The starting design is an antibody Fv sitting on a largely acidic patch of helices and loops in a Bacillus PqqD family protein.

Target: MTKYIRNPFVNSRVINNKFYISNHKQGYELNEVSKEIWVLLKNPTSINDITHYIIEEFDGDKDEISKDIEDFIIQLHSKELVDKV

Starting Fv: VH: QVQLQQSGPGLVKPSQTLSLTCGISGDSLTSDSFRWNWLRQSPSRGLEWLGRTNGGSFGENDYAVSMKSRITINPDTSRNQFSLQLNSVTPEDTAVYYCARRGRIPDSPFRLAFDVWGRGTLVTVSS VL: QSVLTQPPSASGTPGQRVTISCSGSSSNIDVGNVNWYQQVPGKPPKLLIYYNNERQSGVSDRFSGSKSGTSASLAISGLQSEDEADYYCEAYDLSLPGRVFGGGTKLTVL

Folding the sequences together gives this model.
């Protein structure tokens, strides 16, 4: 199963109580759920495991959550914020 | 005000099936916002999560890996209750069994925690 | 053996501050969130702290939580006799997977 991990050169910061990640090109604000996903990606983690975690830890529509997580991870990878492992 | 009422026998013989029921008042079993759980507590293993159901709305039940081969949690929407069946019990299954809701916290609607608990049912597995 | 490790007991005198530790791993506390429960003998657990450091409604501000790395801590300031209870930490473990509890800490108020 494909796993993803943070790109080691991506930095994170808290500015005005908001969570940001950044590379050499651009910064990105993460909301509460996206921040939790980013924390999980400290270790190699599959989309299925991320989805299961968020479904069990957060209130929300599970089908929408699953779709949103997949889209989000693909987006992070396309921006080189995470690597495939 | 949500309350959980547990019922079921307190004595079960080895190799038989443990069966408990949890009734829900003040809330709906089928709410998308809640997870309906069974847990147990014994001196030797402390608190253990056994599994949960979403009331049959979305998604499958989820069970602790250690229990998967023996456990069934059944929602009953017509009675607004959910049950626990644990097959092939041994004396090591002696514990206080709890039903509990994992629900959203009023001041933090995206967070879930075991915020409502039943009173507990002692089940002794003995000849 | 509990996946999350707590000291089996703790004690303090009225008015003191006491802390209860919860040691986990990279598959649970390090990447996830910790809840804390108080259990008075003969009663079910009661939620105290969720999401590492947020207090449940009706819980005294004498209770606080924190986490760092693979460990979490519950602190009780201004210790009172009614704080005498068992305390449990809880988290989700990604490797099992599933919900896990600490072994519990019996707090005695001297």
């Amino acid at each position: 199963m494909t796993k993803y991990i943070r790109n080691p050169f991506v930095n994170s910061r808290v500015i005005n109580n908001k969570f940001y990640i950044s590379n050499h090109k651009q910064g990105y604000e993460l909301n509460e759920v996206s921040k939790e996903i980013w924390v999980l990606l400290k270790n190699p983690t599959s989309i299925n495991d991320i989805t299961h975690y968020i479904i069990e830890e957060f209130d929300g529509d599970k089908d929408e959550i699953s779709k949103d997580i997949e889209d989000f991870i693909i987006q992070l990878h396309s921006k080189e914020l995470v690597d495939k492992v | 005000q949500v309350q959980l009422q547990q019922s079921g026998p307190g004595l079960v013989k080895p190799s038989q099936t443990l069966s408990l029921t949890c009734g829900i008042s003040g809330d709906s079993l089928t709410s998308d916002s809640f997870r309906w759980n069974w847990l147990r507590q014994s001196p030797s293993r402390g608190l253990e999560w056994l599994g949960r159901t979403n009331g049959g709305s979305f998604g499958e039940n989820d069970y602790a890996v250690s229990m998967k081969s023996r456990i069934t949690i059944n929602p009953d929407t017509s009675r607004n209750q959910f049950s626990l069946q644990l097959n092939s019990v041994t004396p090591e299954d002696t514990a206080v069994y709890y039903c509990a809701r994992r629900g959203r916290i009023p001041d933090s609607p995206f967070r879930l925690a075991f915020d409502v608990w039943g009173r507990g049912t002692l089940v002794t597995v003995s000849s | 053996q509990s996946v999350l490790t707590q000291p089996p007991s703790a004690s303090g005198t009225p008015g003191q501050r006491v802390t209860i530790s919860c040691s986990g791993s990279s598959s649970n506390i390090d990447v996830g969130n910790v809840n804390w429960y108080q259990q008075v003998p003969g009663k079910p657990p009661k939620l105290l702290i969720y999401y590492n450091n947020e207090r449940q409604s009706g819980v005294s501000d004498r209770f606080s939580g924190s986490k760092s790395g693979t460990s979490a801590s519950l602190a009780i300031s201004g210790l009172q006799s009614e704080d005498e209870a068992d305390y449990y930490c809880e988290a989700y473990d990604l490797s099992l997977p599933g919900r896990v509890f600490g072994g519990g800490t019996k707090l005695t108020v001297l």

Binder residues are marked heavy or light and numbered sequentially along each chain; unmarked residues are the target's. Heavy R52, R102, R104 and R111 form salt bridges with target E56, E57, D59 and E32, respectively. Light R99 also pairs with E57, light D30 pairs with K42, and light Y92 lies against the helix carrying H52, Y53 and E56. All structures and binding outcomes here are computed, not measured.

The first step, heavy F58S in CDR-H2, ends up improving predicted binding. The phenylalanine only grazes K62, and the serine makes no lasting contact. However, heavy E60 now pairs with K62, and heavy R111 reaches E36 and target F58, although heavy R35 and light L94 give up contacts. Removing the ring may let the charged groups settle better. This becomes the working design.

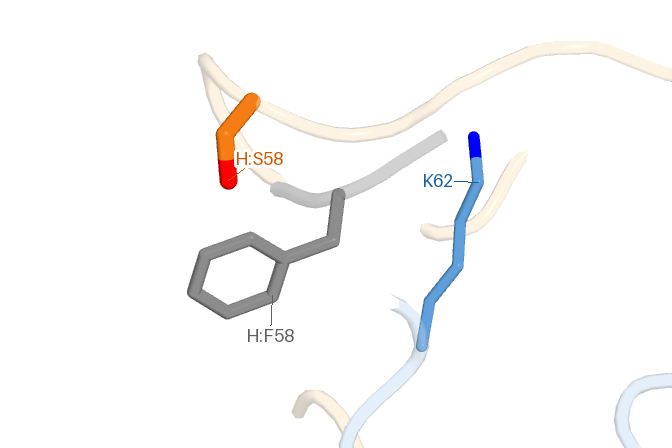
Heavy F58S near target K62, with the old side chain gray, the new one orange and the target blue. These views use one predicted model apiece and draw its polar contacts as dashes; the text counts only contacts that most of the models share.

Heavy F110Y with light P97H leaves the Fv a stronger predicted binder, and both swaps stay. Heavy Y110 keeps the backbone hydrogen bond to D59 and rests its ring on target F58. Light H97 brushes D49 and H52, where proline had no steady contact, while heavy R102 loses its bridge to E57. Either swap could supply the gain.

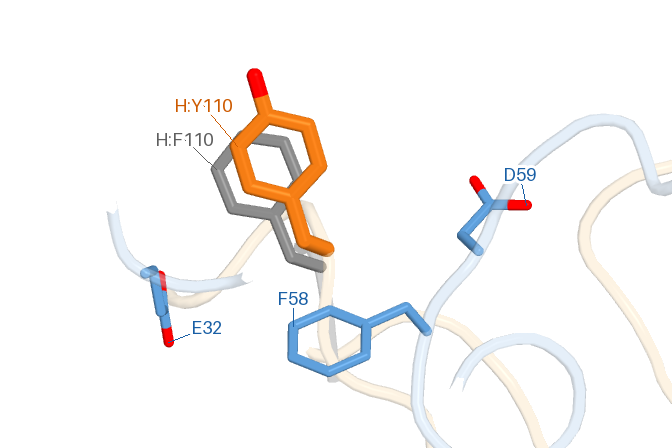
Heavy F110Y with target E32, F58 and D59.

With light D30N/L94R, the complex is expected to form far less readily, so neither is kept. Light N30 cannot maintain the salt bridge to K42. Light R94 still lies on L40 but trades packing on D49 for a hydrogen bond to T45. Both the lost ion pair and a charge beside hydrophobic L40 are plausible costs.

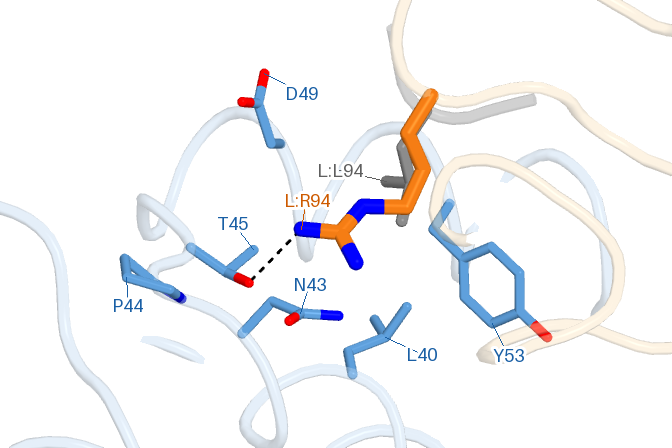
Light L94R with target L40, T45, D49 and Y53.

Once heavy R35Y and light G32Q/Y92I are introduced, predicted binding becomes far weaker, and the set is dropped. In the working design, heavy R35 hydrogen-bonds to the I55 backbone, light G32 skims Y53, and light Y92 engages H52, Y53 and E56. The variant cannot be placed reliably, so there are no new contacts to explain the loss.

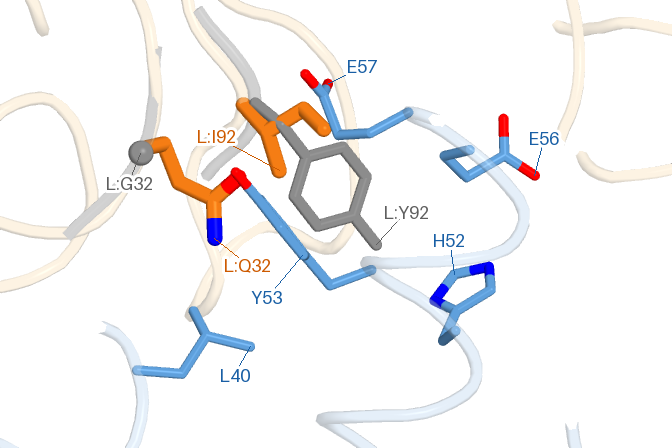
Light G32Q/Y92I overlaid on the working design's pose, with target H52, Y53 and E56.

Swapping in heavy S33Y/Y110F/R111N gives a much weaker modelled binder, which is set aside. Heavy Y33 loses serine's hydrogen bond to D59, and heavy F110 packs against E32 and target F58 without the backbone bond to D59. Heavy N111 makes a backbone bond to E57 but forfeits arginine's bridges to E32 and E36, probably a poor exchange on so acidic a surface.

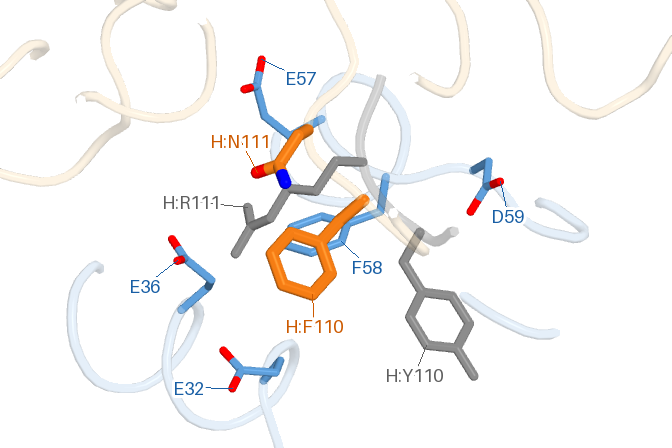
Heavy Y110F/R111N with target E32, E36, E57, F58 and D59.

The light Y92F/R99W variant is predicted to bind far worse than the working design and goes no further. Light F92 still packs on the helix but has no hydroxyl for H52. Light W99 covers E56 and E57, replacing arginine's hydrogen bond and salt bridge, and heavy R102 lets go of the E56 backbone. A new bond from light H97 to H52 apparently cannot compensate.

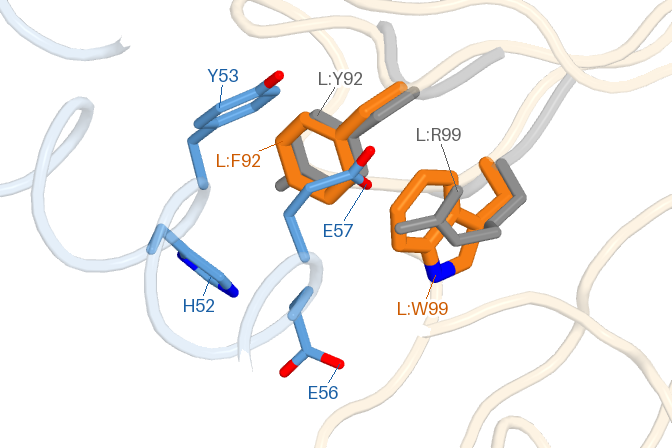
Light Y92F/R99W with target H52, Y53, E56 and E57.

As for heavy D32Y with light H97R, computed binding ends up about the same. Heavy Y32 rests on G60, where aspartate only brushed D59, and light R97 turns a glancing contact with D49 into a salt bridge. These additions may be too solvent-exposed to pay much. The working design is unchanged.

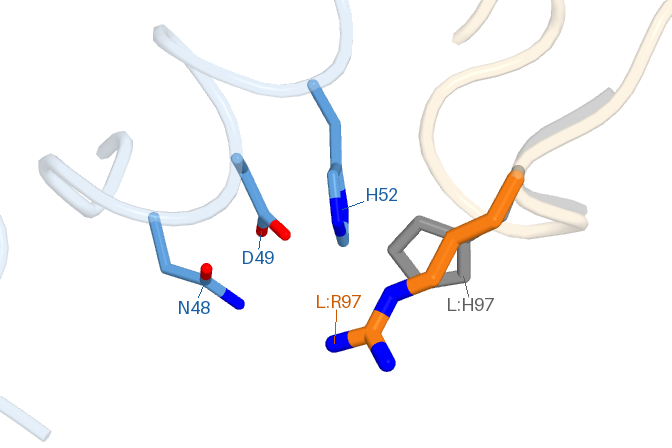
Light H97R with target N48, D49 and H52.

Heavy R35A/Y110R/L112W leaves a weaker predicted binder and is not kept. Heavy R110 bridges to E32 and E36, but heavy R111 loses its own bridge to E32. Heavy A35 gives up the I55 backbone, and heavy W112 loses leucine's backbone bond to E57 and its packing on target F58 and D59. The new arginine seems partly to duplicate its neighbor while useful contacts disappear.

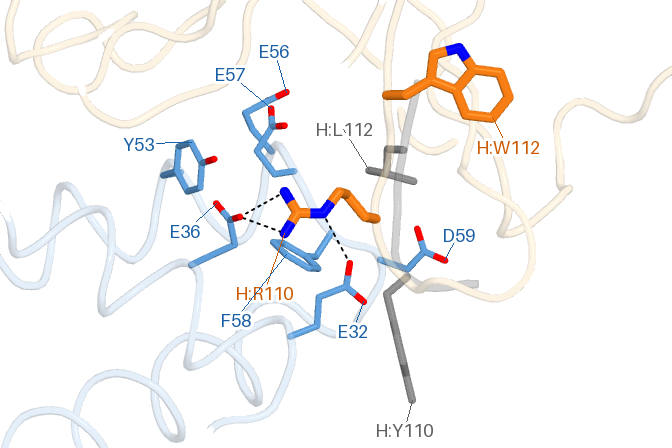
Heavy Y110R/L112W with target E32, E36, E57, F58 and D59.

With heavy G59P and light L94F, the complex is predicted to form more readily, and both carry forward. Light L94 was touching L40 and D49; the phenylalanine spans L40 and Y53, a natural setting for an aromatic ring. Light Y92 also gains packing on H52. Heavy position 59 makes no steady contact either way, though proline might stiffen its loop.

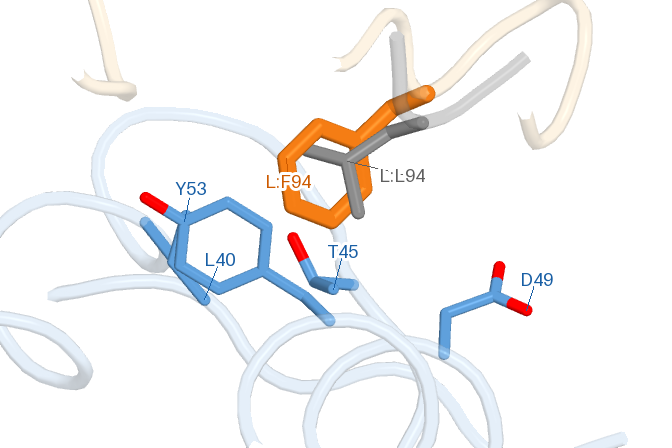
Light L94F with target L40, T45, D49 and Y53.

Once heavy Y110F and light R99L go in, the Fv becomes a far weaker predicted binder, so both are dropped. Heavy F110 preserves the backbone bond to D59. Light L99 merely leans on E56, losing the bond to its backbone and the bridge to E57, which now has acidic light E90 nearby. The missing positive charge is the likelier cause, though this step does not isolate it.

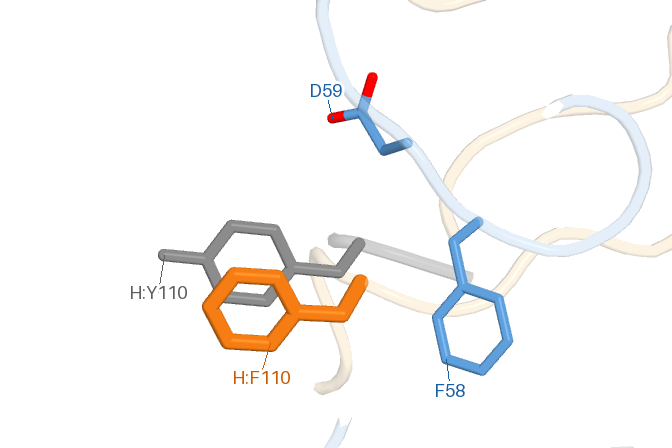
Heavy Y110F with target F58 and D59.

Swapping in heavy R52N and light G32V/Y92W strengthens modelled binding, and all three join the working design. Light V32 packs on Y53, which glycine scarcely reached. Light W92 loses tyrosine's hydrogen bond to H52 but spreads across H52, Y53 and E56. Heavy N52 holds E56 by a hydrogen bond in place of a salt bridge. Fuller packing around Y53 may outweigh the polar losses, which include light N33's bond to that residue.

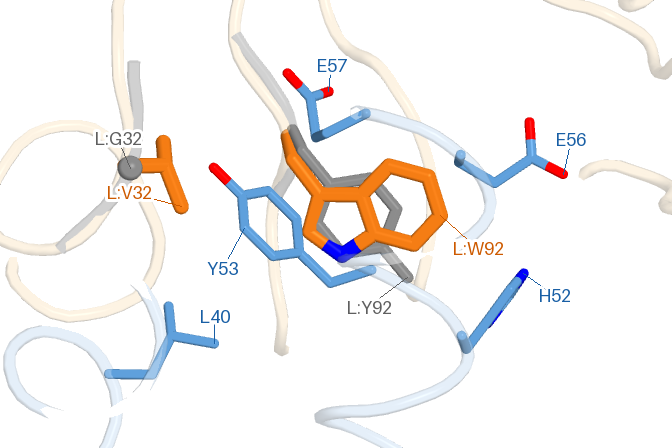
Light G32V/Y92W with target L40, H52, Y53 and E56.

The light Y51M/F94Y variant is a worse predicted binder than the working design and is discarded. Light position 51 is marginal before and after, and light Y94 touches the same L40, D49 and Y53 as phenylalanine. The contacts do not explain the drop, although burying a hydroxyl could be costly.

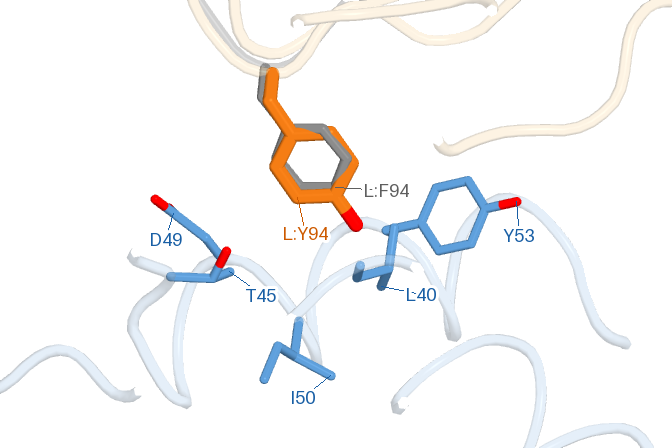
Light F94Y with target L40, D49 and Y53.

As for heavy R104N/P109S, predicted binding ends up far worse, and neither stays. Heavy N104 reduces the salt bridge and packing on D59 to a hydrogen bond. Heavy S109 bonds to the D59 backbone, where proline made only slight contact, but heavy R35, R102 and Y110 all lose their bonds to the target's main chain. That suggests a shift of CDR-H3.

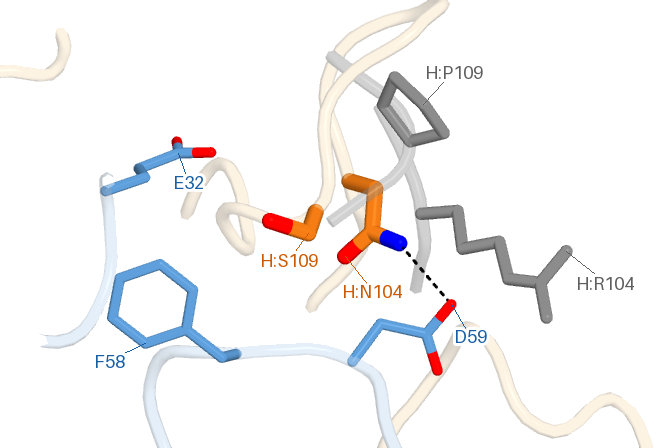
Heavy R104N/P109S with target E32, F58 and D59.

Heavy R104N/Y110F with light W92Q leaves a far weaker computed binder and is also dropped. The swaps remove the charge facing D59, a tyrosine hydroxyl, and the broad ring over H52, Y53 and E56. No dependable bound structure emerges to show which matters most.

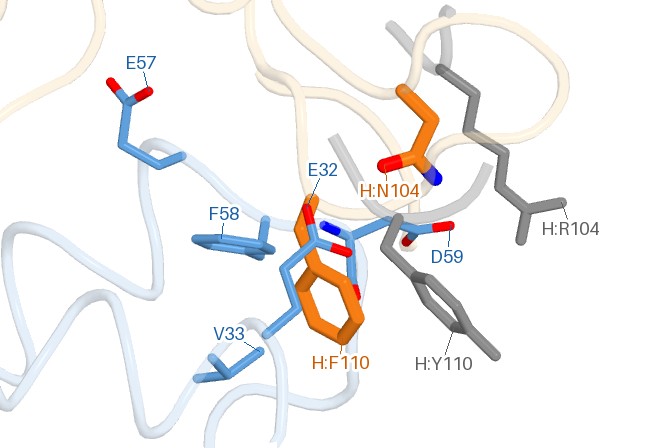
Heavy R104N/Y110F overlaid on the working design's pose, with target E32, F58 and D59.

With light D30L/F94S, the complex is expected to form much less readily, so the working design stands. Leucine cannot form aspartate's salt bridge with K42, and serine is probably too small to cover L40, D49 and Y53. This is inference from the old contacts, since the variant's placement is uncertain.

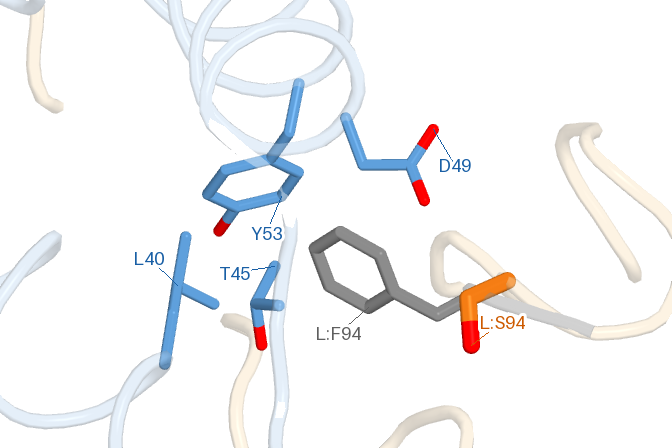
Light F94S overlaid on the working design's pose, with target L40, D49 and Y53.

The best design overall carries heavy R52N/F58S/G59P/F110Y and light G32V/Y92W/L94F/P97H. It is predicted to bind far better than the start, with a confidently modelled interface.

Final Fv: VH: QVQLQQSGPGLVKPSQTLSLTCGISGDSLTSDSFRWNWLRQSPSRGLEWLGNTNGGSSPENDYAVSMKSRITINPDTSRNQFSLQLNSVTPEDTAVYYCARRGRIPDSPYRLAFDVWGRGTLVTVSS VL: QSVLTQPPSASGTPGQRVTISCSGSSSNIDVVNVNWYQQVPGKPPKLLIYYNNERQSGVSDRFSGSKSGTSASLAISGLQSEDEADYYCEAWDFSLHGRVFGGGTKLTVL

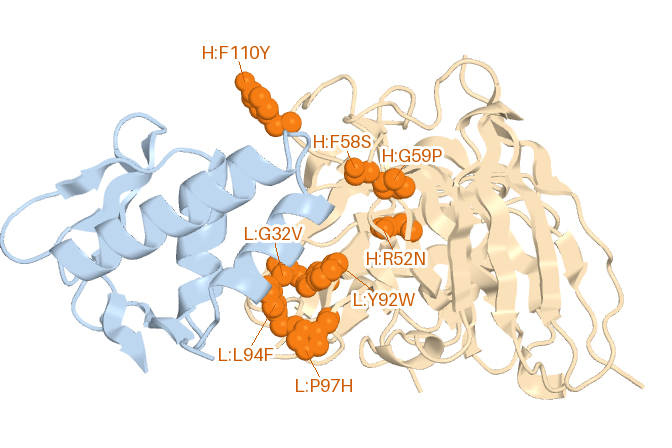
The final complex, with the target pale blue, the binder pale orange and the changed side chains as orange spheres.

Since most swaps come in groups, preferences at single positions are inferred. The predictions favor arginines at heavy 102, 104 and 111 and light 99, facing target E57, D59 and E32, and acids at light 30 and heavy 60, facing K42 and K62. They also favor keeping heavy R35, Y110 and L112 along the target backbone from I55 to D59, and serine over phenylalanine at heavy 58. Around L40, H52 and Y53 they prefer hydrophobic cover: valine at light 32, tryptophan at light 92 and phenylalanine at light 94. They argue against neutralizing the central salt bridges, removing the ring at light 92 or making light 94 more polar, and an extra bridge to D49 brings no evident predicted gain.